Editing a minibinder against Cas2

The target is the CRISPR-associated endoribonuclease Cas2 from Bacillota.

Target sequence: MNVRFMRLLLFFDLPTETNTDLKRYRDFIKFLKKDGYMRMQYSVYTKLCINADAAVTVSKRLKKNYPSKGDIRFMVVTENQYQNIEILNETHRLQEKITNINRMLIIGGGKNVD

Starting binder sequence: SLRHRLEFKRQEAEEGARLLAGSPGFQRRALGLVEKVRALEARHAKARSEEEVAAIYRELMGVRKQYAQTVSDVENA

Computed backbone of the complex, before any changes:
Amino acid sequence: MNVRFMRLLLFFDLPTETNTDLKRYRDFIKFLKKDGYMRMQYSVYTKLCINADAAVTVSKRLKKNYPSKGDIRFMVVTENQYQNIEILNETHRLQEKITNINRMLIIGGGKNVD
Amino acid sequence: SLRHRLEFKRQEAEEGARLLAGSPGFQRRALGLVEKVRALEARHAKARSEEEVAAIYRELMGVRKQYAQTVSDVENA
Repeated sequence: MNVRFMRLLLFFDLPTETNTDLKRYRDFIKFLKKDGYMRMQYSVYTKLCINADAAVTVSKRLKKNYPSKGDIRFMVVTENQYQNIEILNETHRLQEKITNINRMLIIGGGKNVD
Repeated sequence: SLRHRLEFKRQEAEEGARLLAGSPGFQRRALGLVEKVRALEARHAKARSEEEVAAIYRELMGVRKQYAQTVSDVENA
């Protein structure tokens, strides 16, 4: 078996102003979950594919199920490329969380964003 | 958040393990990483100091490296 894992990266910005907008958003998320996508971060979803042929099949299914409004983009990369994504500010965000907790204890402060 | 990063990495490793059913050696490696992340999740739930959280974060970075190596090894097999 020729295993070369591919990763589909999906990016979107969908309107959320009306009830119709919200239904369209929810229907798309329902599709993504049913089709095995995982949410990497806000409005970024991924799906692992066993090879390039599987990535083509997944891409075709996405092209048949995307919502009629919004900015929706995807690309396919190798899993190796994906797993080597550089994460910036990760240590800084961790330190900020720790520092804010310590400051809350000192001053009795409010809730912090993780 | 660290909790979400741990959950996401566990799910990624579980996803990879499912696709590696035809390669038992590599599947065992991926499942081993799932178990490591589960242990990190349990430790994080009990963590009470910034030192504990930082240690869990460093171990997660090690798991990320090991998983990337597993992917590379599968591709070169």

All structures and binding effects described here are computed predictions, not measurements.

1. Does R64->Y, in helix 3 of the binder, raise, lower or preserve binding? Result: It lowers predicted binding. R64 hydrogen-bonds to the backbone of target I85 and lies against target I87. With tyrosine, the binder cannot be placed reliably, perhaps because the ring cannot reproduce arginine's flexible, polar reach. The starting binder remains the reference, the best design so far and the one that receives the next edits.

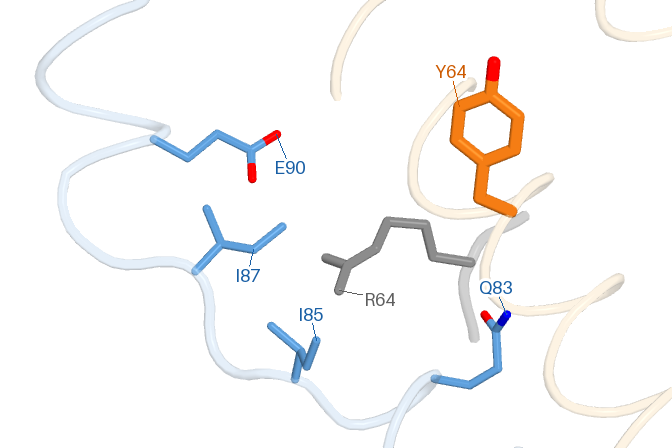
R64->Y overlaid on the earlier pose near target Q83, I85, I87 and E90, with the old side chain gray, the new one orange and target residues blue. These views use one predicted model apiece and draw its polar contacts as dashes; the discussion ignores those that don't recur across predictions.

2. What do F8->L and E12->R, both in helix 1, do to affinity? Result: They lower predicted affinity. In the reference, F8 covers target M38, R39 and M40, while E12 touches target M38 and hydrogen-bonds to target Y82. The edited binder's position is uncertain. Reversing the charge may upset that polar site, but this design cannot separate the edits, and neither is kept.

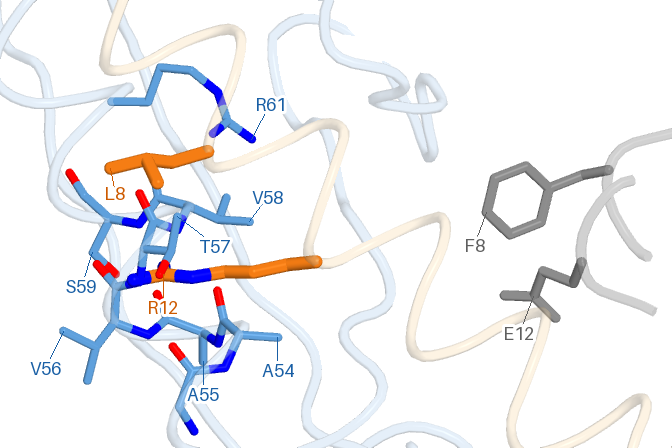
F8->L and E12->R overlaid on the earlier pose, with target D53 through S59 and R61.

3. Does L19->R, in helix 1, reduce the binder's hold on the target? Result: Yes, the predicted hold is reduced. L19 sits among target F5, L48 and I50, and no dependable arrangement emerges with arginine. A charge probably suits this hydrophobic patch poorly, so leucine stays.

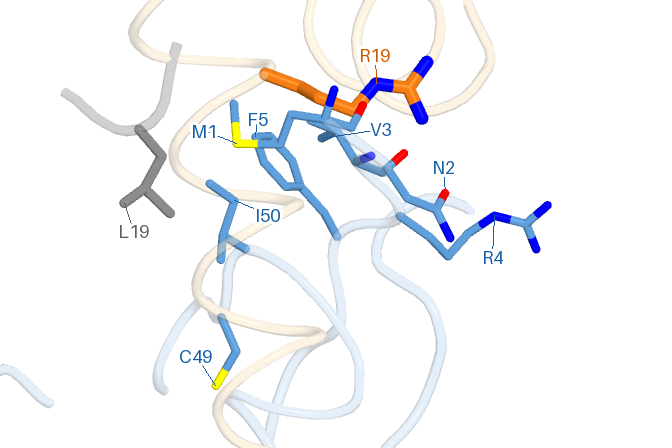
L19->R overlaid on the earlier pose, with target M1 through F5, C49 and I50.

4. Do E15->W in helix 1 and Y57->N in helix 3 raise, lower or preserve binding? Result: They lower modelled binding. E15 forms a salt bridge with target R7 and a hydrogen bond to the backbone of target L48, while Y57 rests on target E90 and L94. The new contacts are too uncertain to describe. Tryptophan cannot supply the salt bridge, though either edit could be responsible, and both are dropped.

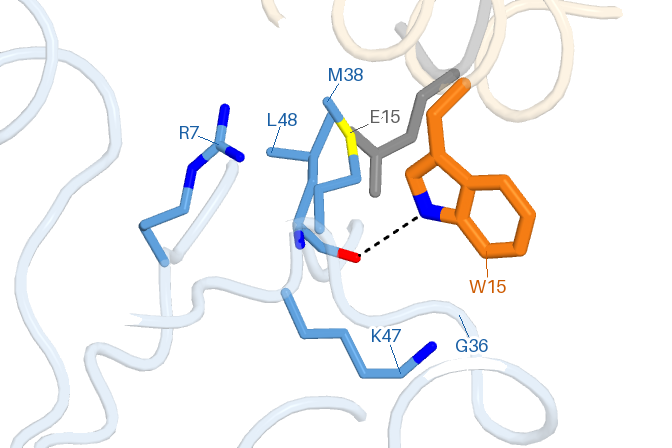
E15->W with target R7, G36, M38, K47 and L48.

5. What does A68->M, in helix 3, do to affinity? Result: It raises predicted affinity greatly. Alanine only grazes target N80, Q83 and N84, whereas methionine settles against N80 and Q83, plausibly filling spare room. The binder also shifts: its L19 trades target I50 for C49, its Y67 reaches target E79, and its E75 reaches target F5. This design becomes the reference.

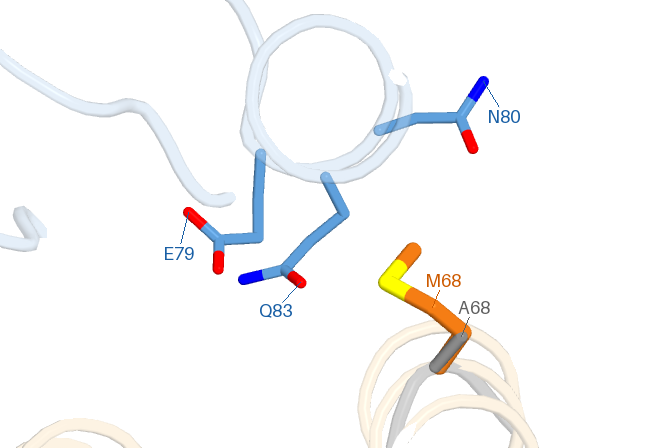
A68->M with target E79, N80 and Q83, the old binder overlaid on the new pose.

6. Do G16->L in helix 1 and E51->F in helix 3 weaken the hold? Result: No, the predicted hold becomes firmer. G16 scarcely reaches target L48, but leucine meets both F5 and L48. E51 skims target I101, and F51 finds no consistent partner here. Binder R5 and Y57 gain hydrogen bonds to target T91 and Q95, respectively. Fuller coverage of the hydrophobic patch is a plausible cause, although neither edit is tested alone. Both enter the reference.

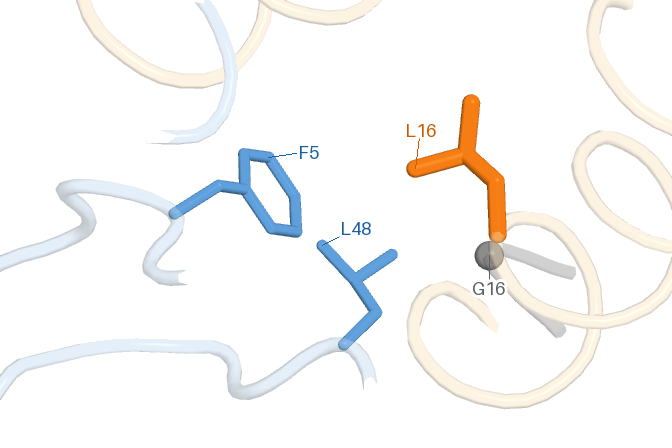
G16->L with target F5 and L48.

7. Does E50->Q, in helix 3, raise, lower or preserve binding? Result: It roughly preserves predicted binding. The salt bridge from E50 to target K97 gives way to a glancing contact with target I101. The binder shifts, its R5 exchanges a hydrogen bond to target T91 for a salt bridge with target E90, and its Y57 leaves target T91 and Q95. The K97 pairing appears dispensable, and the reference stands.

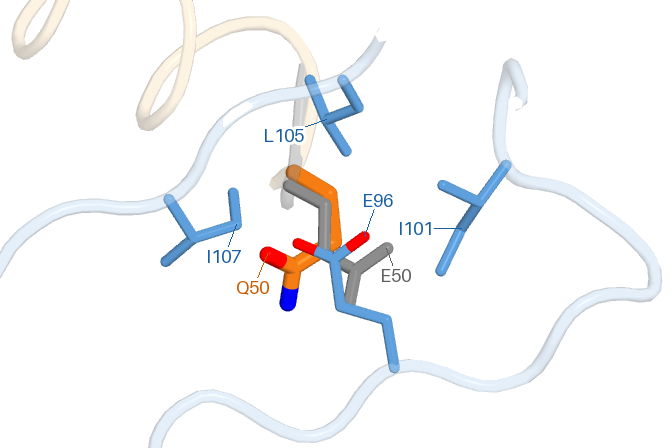
E50->Q with target E96, I101, L105 and I107, the old binder overlaid on the new pose.

8. What does F8->L alone, in helix 1, do to affinity? Result: It raises computed affinity. Phenylalanine touches target M38, R39, M40 and Y82, while leucine keeps only the methionines. Binder H4 gains a hydrogen bond to the backbone of target M40, and binder Y57 loses its bond to target Q95. The smaller side chain may fit the methionines more comfortably. This points to E12->R as the problem in design 2, though the surrounding sequence differs. L8 joins the reference.

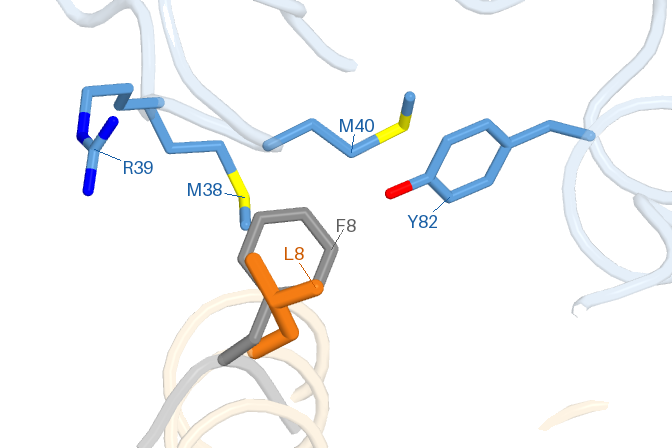
F8->L with target M38, R39, M40 and Y82.

9. Do E15->L in helix 1 and F51->H in helix 3 loosen the hold? Result: Yes, the predicted hold is greatly reduced. L15 still touches target M38 and L48 but lacks glutamate's salt bridge to target R7 and hydrogen bond to the L48 backbone. H51 loses the contact with target I101 that F51 makes in the reference. The binder shifts, and its E12 pairs with R7 and stops resting against target Y82. Losing E15's polar bonds would fit design 4 too, but neither design isolates that loss. Both edits are dropped.

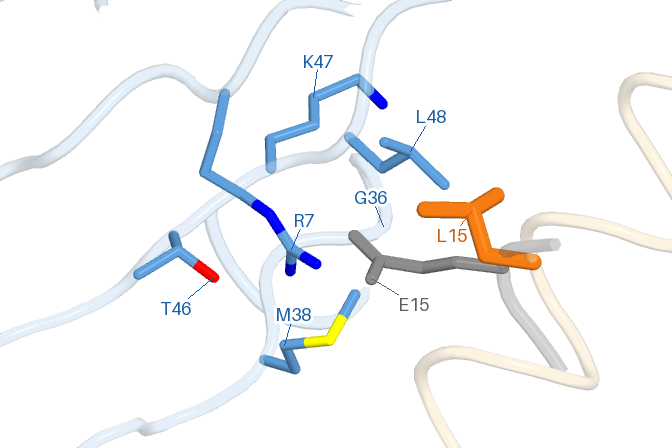
E15->L with target R7, G36, M38 and T46 through L48.

10. Do L19->W in helix 1 and R64->Y in helix 3 raise, lower or preserve binding? Result: They lower expected binding. W19 retains target F5 and L48, swaps C49 for I50 and hydrogen-bonds to the L48 backbone. Y64 gives up arginine's hydrogen bonds to target N84 and the Q83 backbone, with no lasting replacement. Design 1 makes R64->Y the likelier cause, leaving tryptophan's own effect unknown. Neither is kept.

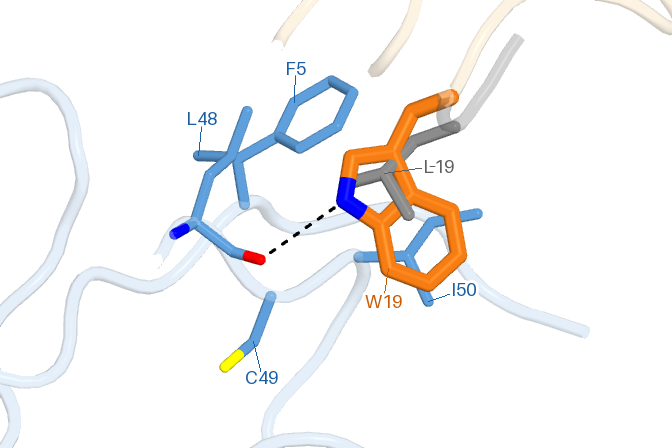
L19->W with target F5, L48, C49 and I50.

11. What does H4->D, in helix 1, do to affinity? Result: It leaves predicted affinity about unchanged. Aspartate loses histidine's hydrogen bond to the backbone of target M40, while binder Y67 gains one to target R7. The lost bond may be minor or offset by the new one. The reference keeps H4.

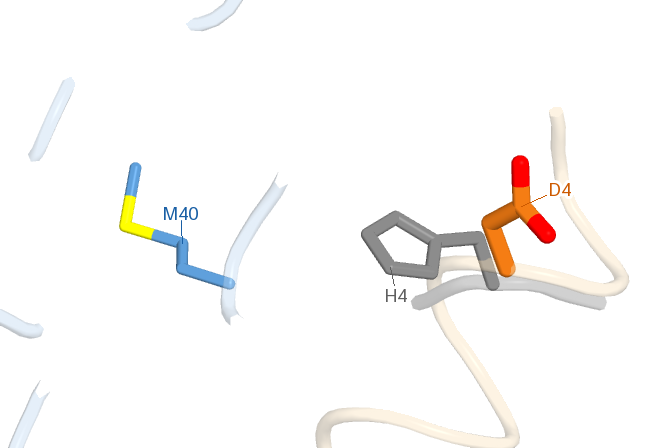
H4->D with target M40.

12. Does E50->N, in helix 3, reduce the hold? Result: No, the modelled hold is essentially unaffected. E50 lies against target I98 in the current reference, and asparagine touches target K97 and I101 instead. As in design 7, the charge seems unnecessary, but removing it brings no clear gain. E50 stays.

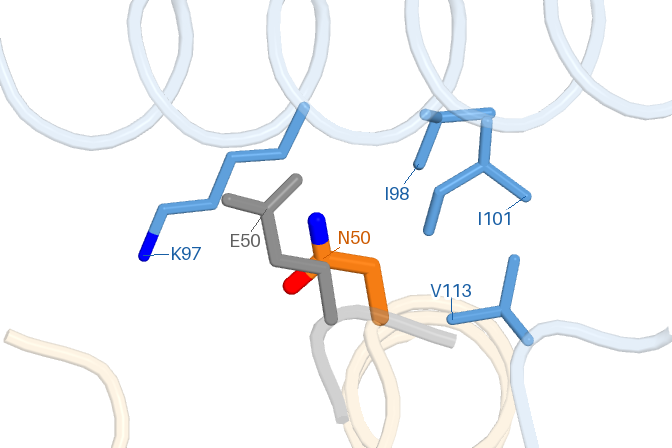
E50->N with target K97, I98, I101 and V113.

13. Does Y57->R, in helix 3, raise, lower or preserve binding? Result: It approximately preserves predicted binding. Neither the reference's tyrosine nor the new arginine engages the target consistently, which probably explains the tolerance. The edit is not carried forward.

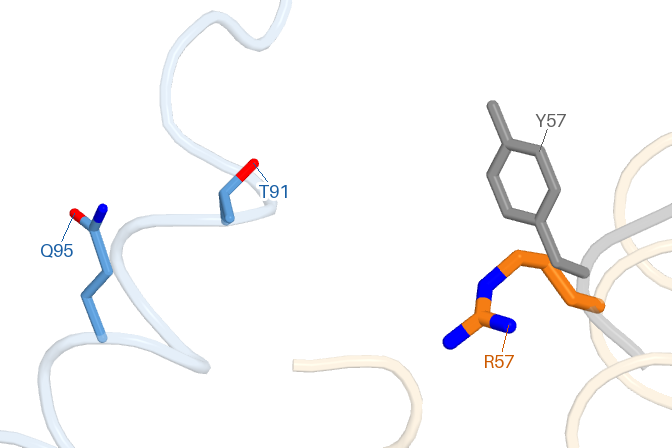
Y57->R with target T91 and Q95.

14. What do Q11->I and E12->M, both in helix 1, do to affinity? Result: They lower computed affinity. I11 touches target M38 as glutamine does. M12 stays against target M38 and Y82 but loses glutamate's hydrogen bonds to target Y82 and Q83. Binder L8 also leaves target M40, while binder E50 gains a salt bridge with target K97. A need for E12's hydrogen bonds would agree with design 2, although Q11->I may contribute. Both edits are dropped.

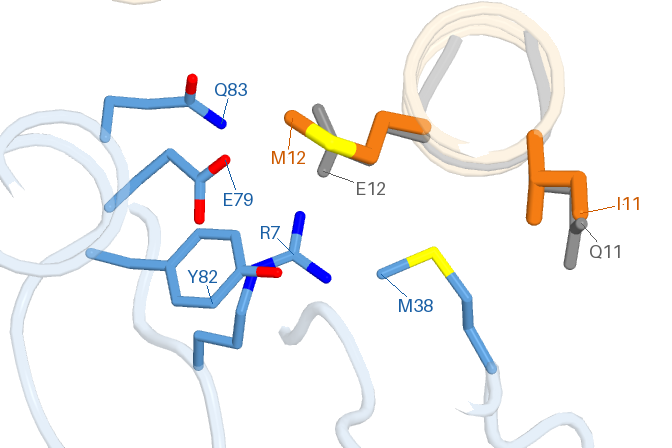
Q11->I and E12->M with target R7, M38, E79, Y82 and Q83.

15. Does V71->Y, in helix 3, weaken the hold? Result: No, the predicted hold is much the same. Tyrosine keeps valine's contact with target F5, adds target E79, N80 and Q83, and hydrogen-bonds to N80's side chain and backbone. Binder M68 loses its contact with N80, so the two side chains may compete for one surface. V71 stays.

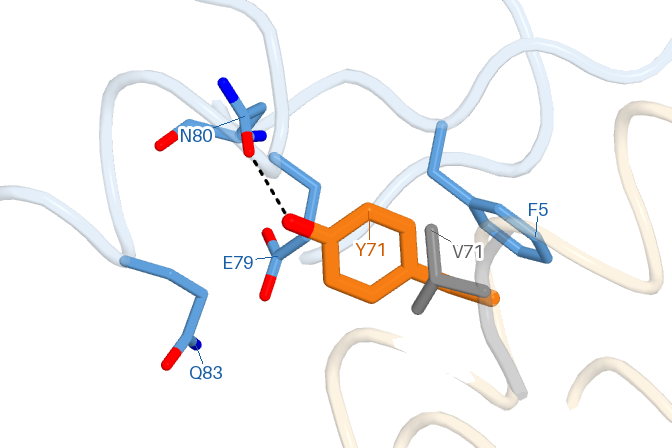
V71->Y with target F5, E79, N80 and Q83.

16. Does S49->H, in a binder loop, raise, lower or preserve binding? Result: It roughly preserves expected binding. Neither serine nor histidine has a persistent target partner, suggesting that this position lies outside the interface. The reference is unchanged.

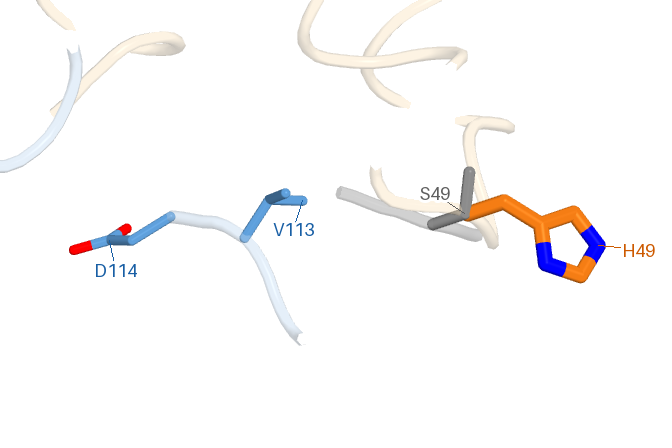
S49->H with target V113 and D114.

The best design overall is design 8, which carries F8->L, G16->L, E51->F and A68->M. Its interface is modelled with confidence, and it is predicted to bind far better than the starting binder.

Final binder sequence: SLRHRLELKRQEAEELARLLAGSPGFQRRALGLVEKVRALEARHAKARSEFEVAAIYRELMGVRKQYMQTVSDVENA

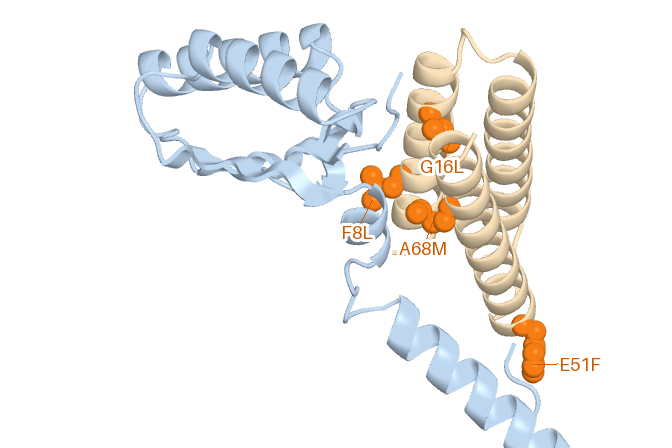
The whole final complex, with the target pale blue, the binder pale orange and side chains that differ from the start as orange spheres.

Against this target, the predictions favor well-fitted hydrophobic side chains on binder helices 1 and 3. These are leucine at 8 against target M38 and M40, leucines at 16 and 19 over target F5 and L48, and especially methionine at 68 against target N80 and Q83. They also favor keeping the binder's polar anchors: E12 for target Y82 and Q83, E15 for target R7 and the L48 backbone, and R64 for target N84 and the Q83 backbone. The evidence for positions 12, 15 and 16 comes only from paired edits, as does that for F51 beside target I101.

The predictions argue against arginine at binder position 19, tyrosine at 64 and, less certainly, replacing the glutamates at 12 and 15. The single edits at 4, 49, 50, 57 and 71 make little predicted difference, even when they add contacts.